The target was a DUF2653 domain-containing protein.

Target sequence: METIKISEQELINALCIYIAEKRQVGPEEVLVELMYDDDYGFSAEVEVNGRQQILIQANLIEALRLLLDREYNVNPFAARLQLELDDEEGIYALAKFNNSDD

Starting nanobody, numbered sequentially along the chain: EVQVVESGGGLVQPGGSLRLSCAASGFTLSTKKYLLGWYRQAPGNQHERVAIIFGSSTTLYPDSVKGRFTISRDNAKNTGYLQMNSLKSEDTAVYYCAAIEFDGDSLRYWGQGTQVTVSS

Folding the sequences together gives this model.
């Protein structure tokens, strides 16, 4: 039973890579602002070449699975992914690997 | 046909106030999750986001306008608003309203813009 914590900066970097691949640009060309709303949940605004896009939670989860596959070399579909908000840590994620009832 | 139309721009002295409106037609803001955003563009600059509102509650502002600008929405009137107080010459720009679908496609409906000029 393992949990990987993905920091706010790691989540931002993962979104940069995710969008960079979709838009065929470099990750450094992608700007990301993470957002949270009690009713809408977690989201991000990304900007590439002066054009903005809103990513919803499903998009954030997709980017996190890409991160797990490529950087952590774990089965991304074996993880339960949770986004979290903390006043000091910001918006981060937990990847929980479900070999137990936890 | 989905549209948003801005109004309320004009010429104002520094320290003055303006209230911009963003009237939506062809869709109902309350039937889907929408964000409303206000953006501005001064000559020679890129678009700058000056406000976003989620549903009717959470708002976000950059430091440049925080405390001076207030975004709101009235779902019953299908209209968004931007109250701009303590205006400065640097606020001079064309202001654009955007209605943004909160889904994976992030479709945006932009208006043609309304000019705000703050003359010293």
């Amino acid at each position: 039973m393992e949990t990987i914590k993905i920091s706010e900066q790691e989540l931002i970097n993962a979104l940069c890579i995710y969008i960079a691949e979709k838009r065929q640009v470099g990750p450094e060309e992608v700007l990301v602002e993470l957002m949270y709303d009690d009713d809408y949940g977690f989201s991000a605004e990304v900007e590439v070449n002066g054009r903005q896009q809103i990513l919803i939670q499903a998009n954030l989860i997709e980017a996190l699975r890409l991160l797990l596959d490529r950087e952590y070399n774990v089965n991304p579909f074996a993880a339960r992914l949770q986004l979290e908000l903390d006043d000091e840590e910001g918006i981060y994620a937990l990847a929980k690997f479900n070999n137990s009832d936890d | 046909e989905v549209q948003v139309v801005e109004s309320g721009g004009g010429l104002v002295q520094p320290g003055g106030s303006l209230r911009l409106s963003c009237a939506a037609s062809g869709f109902t803001l309350s039937t889907k999750k929408y964000l409303l955003g206000w953006y501005r563009q001064a000559p020679g600059n890129q678009h700058e986001r000056v406000a976003i509102i989620f549903g009717s509650s959470t708002t976000l502002y950059p430091d440049s306008v925080k405390g001076r600008f207030t975004i709101s929405r009235d779902n019953a009137k299908n209209t968004g608003y931007l109250q701009m107080n303590s205006l400065k010459s640097e606020d001079t720009a064309v202001y654009y309203c955007a209605a943004i679908e909160f889904d994976g496609d992030s479709l945006r409906y932009w208006g043609q813009g309304t000019q705000v000029t703050v003359s010293s």

All structures and outcomes here were predicted rather than measured, and real binding may differ.

## Round 1

With E101P, D105E and R108S in CDR3, the binder was predicted to bind more strongly than the start. R108 had formed a salt bridge with target E45. Serine gave that up but added hydrogen bonds to target R51 and Q52, including backbone pairing with Q52, so a shorter side chain may have let the loop settle against this strand. Binder P101 and E105 only grazed the target. No substitution could be credited alone, and all three were carried into the current lead.

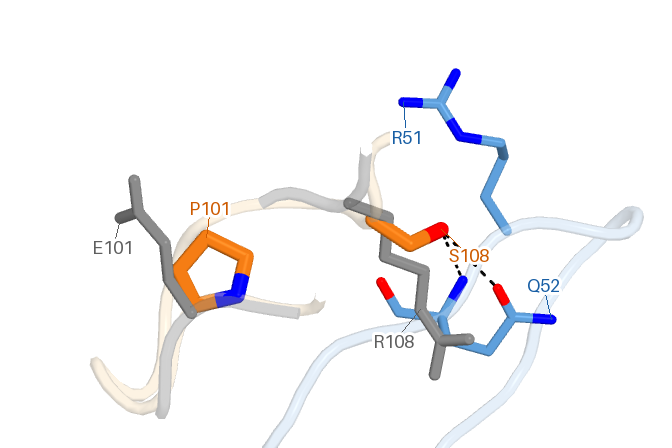
R108S and E101P near target R51 and Q52, with old side chains gray, new ones orange and target residues blue. In every panel, a dashed line is a polar contact in that particular model; the description keeps to bonds found in a majority of the models.

## Round 2

As a result of S106D and S108D, much predicted affinity was lost. Binder S106 had brushed target Q52 and Q53, while S108 had bonded to target R51 and Q52. The variant could not be placed reliably, perhaps because an already acidic loop tolerated no more negative charge. The current lead stayed.

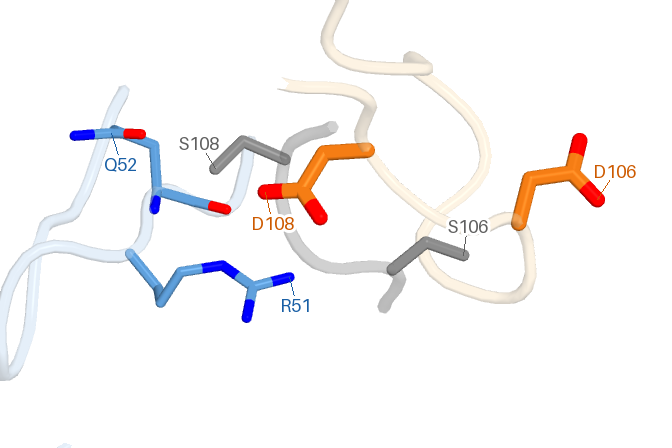
S108D and S106D overlaid on the earlier complex, beside target R51 and Q52.

## Round 3

Set against the current lead, the S56W variant showed far inferior predicted binding. In CDR2, S56 had hydrogen-bonded to target D37 and rested against target D39. Tryptophan made no lasting contact, suggesting that this acidic loop suited a small hydroxyl better than a bulky ring. Serine was retained.

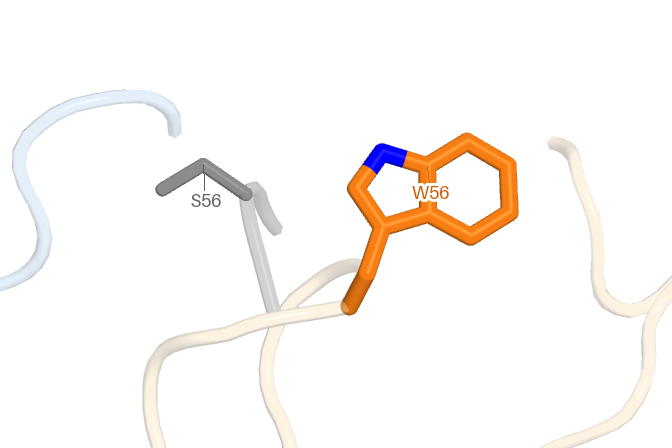
S56W, with no target residue near enough to be drawn.

## Round 4

Once the binder acquired T58R, E105N and S108Q, the modelled complex was much less stable. Binder T58 had hydrogen-bonded to target D37 and S108 to target R51 and Q52, whereas E105 was peripheral. Longer side chains may have spoiled those close polar fits, but no dependable structure showed how. The set was dropped.

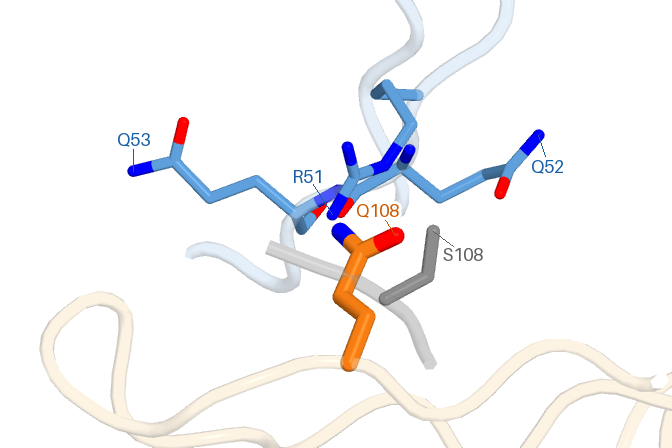
S108Q overlaid on the earlier complex, beside target R51, Q52 and Q53.

## Round 5

Edited by F54H, the binder was expected to bind far less strongly. F54 in CDR2 had lain against target M35, D37 and Y40. The variant found no convincing placement and was discarded; the smaller, more polar histidine probably made a poorer partner for methionine and tyrosine.

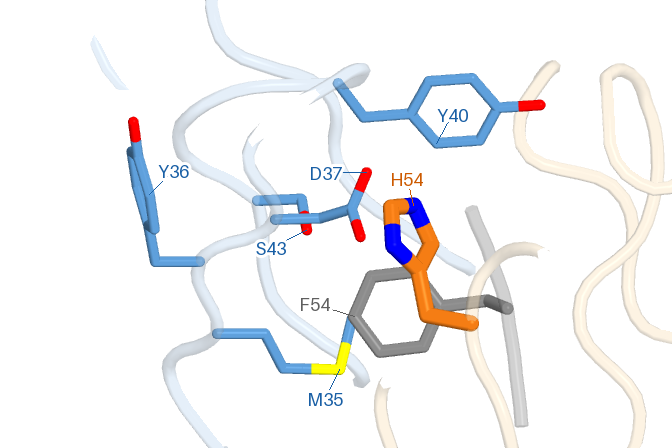
F54H overlaid on the earlier complex, among target M35, D37 and Y40.

## Round 6

F54Y cost a great deal of predicted affinity. Tyrosine added only a hydroxyl to the ring that had met target M35, D37 and Y40, yet the binding arrangement became uncertain. Together with histidine, this implied that the site preferred a nonpolar ring, and phenylalanine stayed.

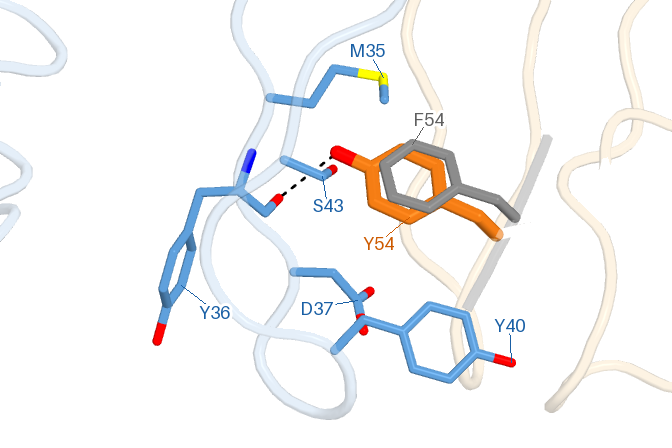
F54Y among target M35, Y36, D37, Y40 and S43.

## Round 7

The variant carrying K32I, F102A and S108N was far inferior to the current lead in computed binding. Binder K32 had leaned on target D39 and Y40, F102 had covered target Y40, S43, I54 and I56, and S108 had bonded to target Q52. Removing the phenyl ring was a plausible cause, though it was not isolated and the new contacts were unresolved. None was kept.

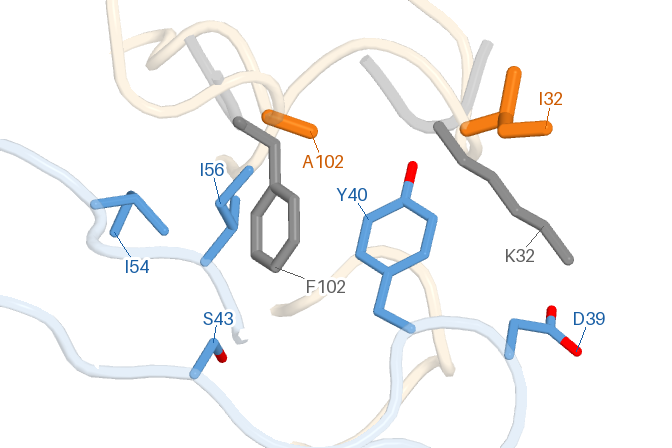
F102A and K32I overlaid on the earlier complex, near target D39, Y40, I54 and I56.

## Round 8

With F54W, S56H and F102I, the complex was predicted to be much less stable. These replaced both binder phenylalanines around target Y40, along with the serine bonded to target D37. Altered shapes may have disrupted that fit, but no trustworthy arrangement emerged. The current lead stood.

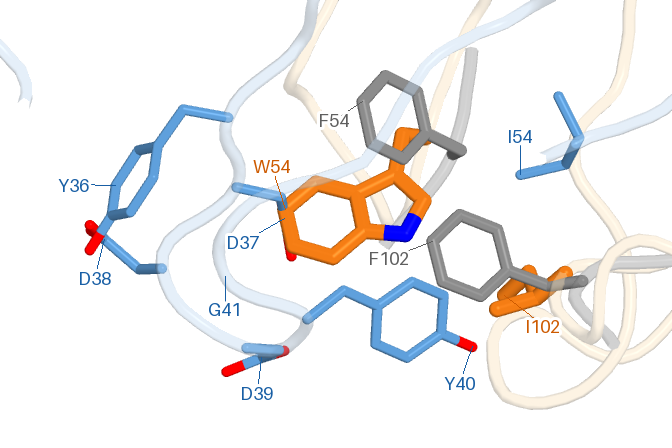
F102I and F54W overlaid on the earlier complex, near target D37, Y40 and I54.

## Round 9

Given F54Y and F102Y, the binder was predicted to hold the target far more weakly. Both original rings had contacted target Y40, and the variant could not be positioned with confidence. Since F54Y had been damaging alone, this rejected pair revealed little about tyrosine at binder position 102.

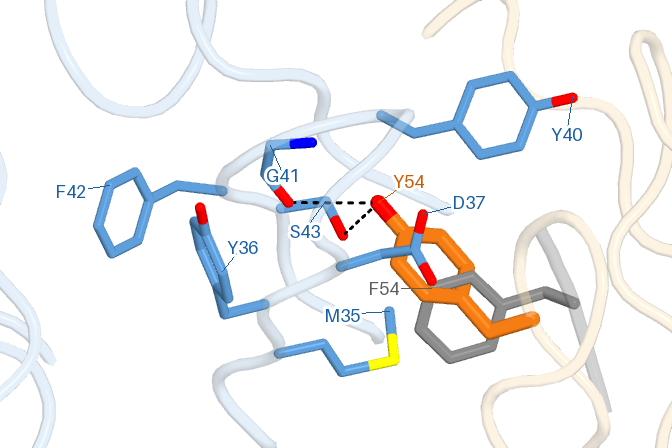
F54Y beside target M35, D37, Y40 and S43.

## Round 10

Following K32F, S56G and F102M, computed affinity fell sharply. Binder F32 only skimmed target Y40, where lysine had rested on both D39 and Y40. Glycine lost the hydrogen bond to target D37, and methionine reached target Y40 and I54 but no longer S43 or I56. Any of these losses could have contributed, and the variant was set aside.

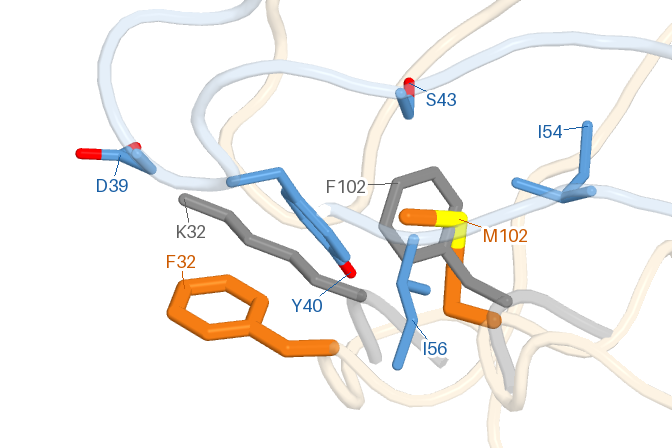
F102M and K32F with target D39, Y40, S43, I54 and I56.

## Round 11

Compared with the current lead, the I52A, S56G and G104R variant had much poorer predicted binding. Alanine lost a faint contact with target M35, and G56 bonded to target D37 and D39 through its backbone. Binder G104 had paired with the backbone of target I54, whereas arginine made no persistent contact, and the binder shifted. Losing that pairing may have mattered; nothing was carried forward.

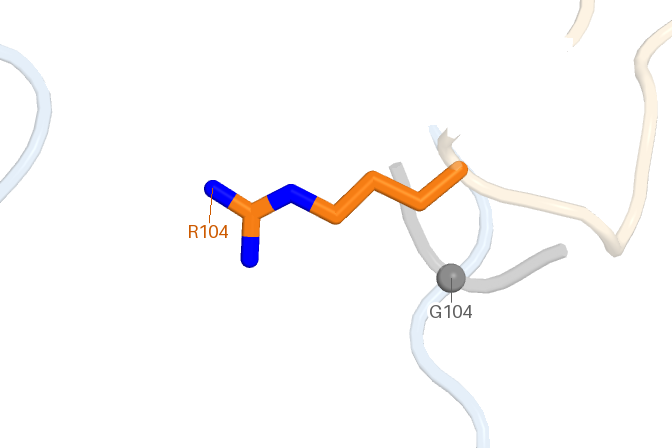
G104R, with no target residue close enough to appear.

## Round 12

When the binder acquired I100K, the modelled complex became far more stable. This CDR3 isoleucine had sat against target Q52, Q53 and I54. Lysine preserved the I54 contact while adding a salt bridge to target E45 and a hydrogen bond to target Q52. Its carbon chain apparently served the nonpolar surface while its charged tip satisfied polar neighbours. Target Q52 also gained a hydrogen bond with binder Y39, losing ones with binder S108 and W110. This variant became the current lead.

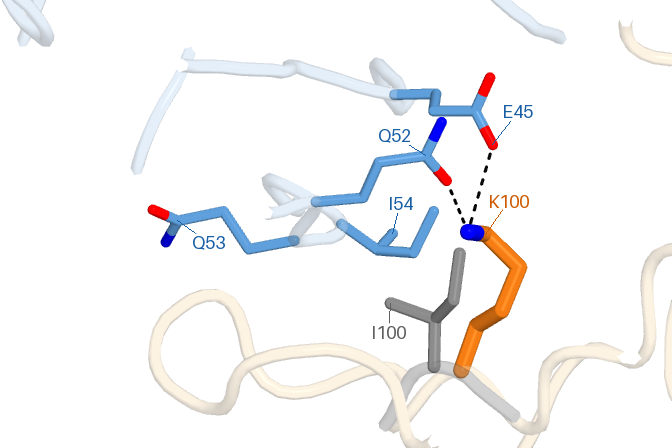
I100K with target E45, Q52, Q53 and I54.

## Round 13

With G104Q and S106L, the binder was expected to bind much less strongly. Binder G104 had paired with the backbone of target I54, while S106 lay only loosely against that strand. No reliable complex was obtained, possibly because the close approach favored glycine. Both substitutions were dropped.

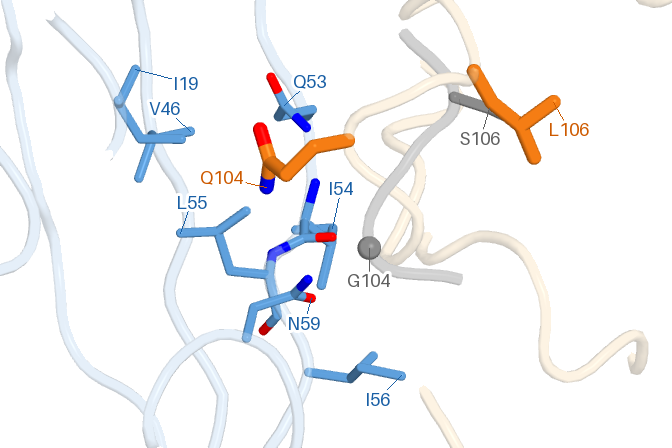
G104Q and S106L overlaid on the earlier complex, near target Q53, I54 and L55.

## Round 14

As a result of K33V, predicted affinity dropped steeply. K33 in CDR1 had made only glancing contact with target Y40, and the variant had no well-defined placement, so the contacts did not explain the loss. The current lead was unchanged.

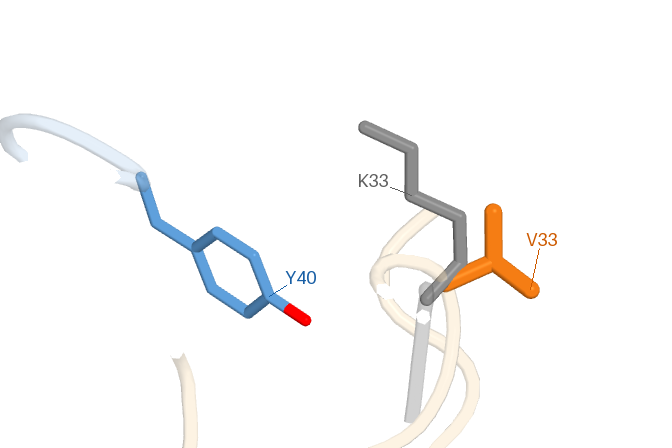
K33V beside target Y40.

## Round 15

Set against the current lead, the D103T variant proved far inferior in modelled binding. D103 in CDR3 had merely brushed target I54 and I56, and threonine's contacts could not be established. An effect on loop shape was possible, but the interface offered no explanation. Aspartate stayed.

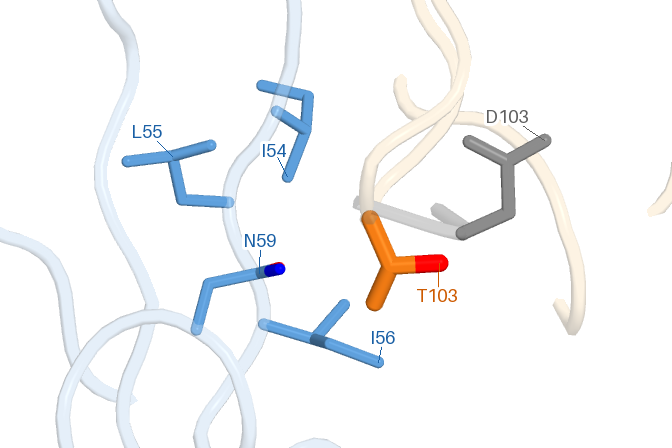
D103T overlaid on the earlier complex, near target I54, L55, I56 and N59.

## Round 16

With K33Q and L60Y, the complex was predicted to be more stable. In CDR2, tyrosine kept leucine's contact with target M35 and added a hydrogen bond to the backbone of target Y36. Binder Q33 lost lysine's light touch on target Y40. Tyrosine was therefore the likelier contributor, although neither was tested alone. Both entered the current lead.

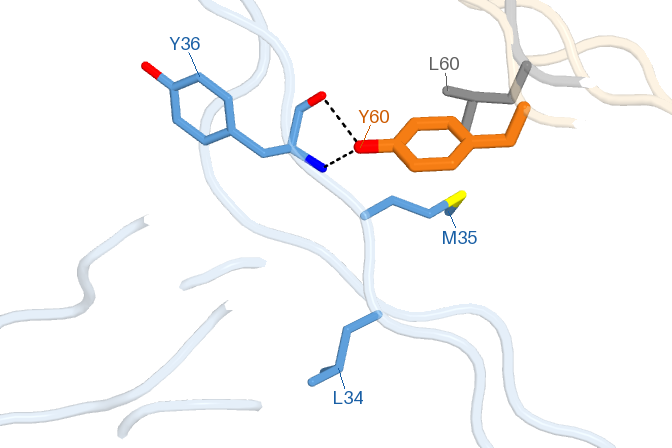
L60Y with target L34, M35 and Y36.

## Round 17

Edited by G104I, the binder was computed to bind far less strongly. Isoleucine kept glycine's backbone bonds to target Q53 and I54 and added contact with target K22 and L55. However, binder Y39 and K100 lost their hydrogen bonds to target Q52, suggesting that extra bulk here disturbed the fit elsewhere. Glycine was retained.

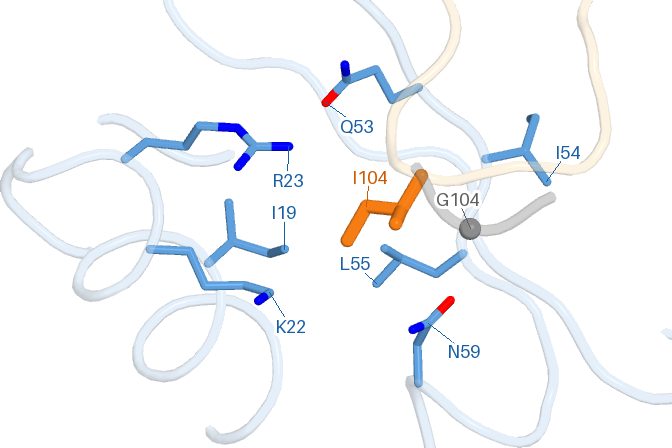
G104I among target K22, Q53, I54 and L55.

## Round 18

Through S56I and F102M, much predicted affinity was lost. Isoleucine could not replace serine's hydrogen bond to target D37, and methionine again missed target S43 and I56. Binder G55 also lost its bond to target Y40. A salt bridge gained between binder R49 and target E33 evidently did not compensate, and the pair was rejected.

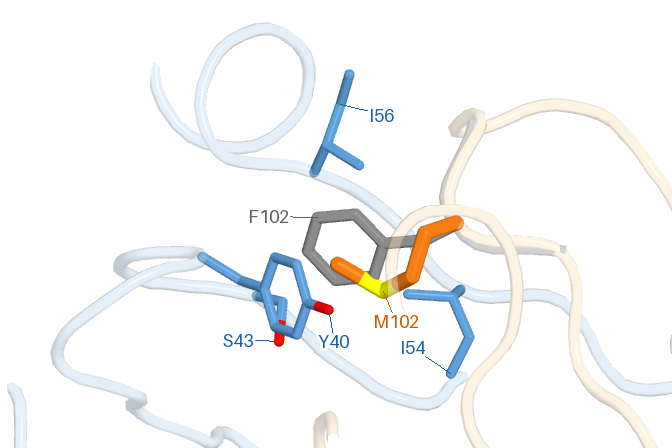
F102M with target Y40, S43, I54 and I56.

## The resulting design

The best design overall came from round 16 and carried K33Q, L60Y, I100K, E101P, D105E and R108S. Its predicted binding was far better than that of the start, with a confidently modelled interface.

Final sequence: EVQVVESGGGLVQPGGSLRLSCAASGFTLSTKQYLLGWYRQAPGNQHERVAIIFGSSTTYYPDSVKGRFTISRDNAKNTGYLQMNSLKSEDTAVYYCAAKPFDGESLSYWGQGTQVTVSS

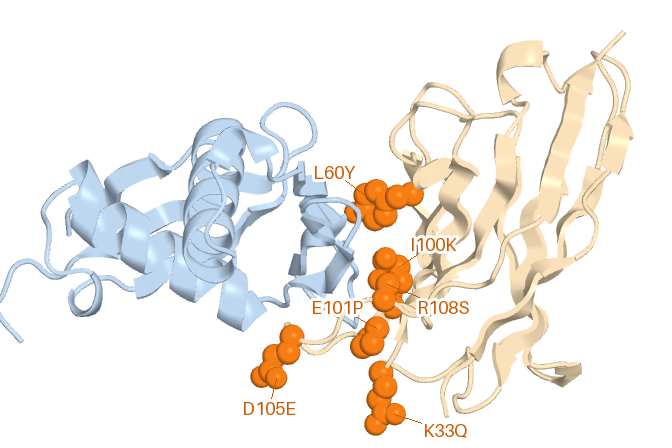
The final complex, with the target pale blue, the binder pale orange and side chains differing from the start as orange spheres.

## What this target wanted

Around target Y40, the predictions favored phenylalanine at binder positions 54 and 102, reaching target M35 on one side and I54 and I56 on the other. The evidence was firmer for 54, since 102 was never changed alone. They also favored small hydroxyl side chains at binder 56 and probably 58, facing target D37, and apparently tyrosine at 60, bonded to the backbone of target Y36.

Along the target strand from R51 to I54, the clearest preference was lysine at binder 100, which joined framework Y39 and R49 in engaging nearby target E45. Glycine at binder 104 and serine at 108 supplied backbone pairing with the strand.

The predictions argued against polar rings at binder 54, bulk at 56 or 104, and paired aspartates at 106 and 108. They also disfavored K33V and D103T, so a lightly contacting binder residue was not necessarily free to change.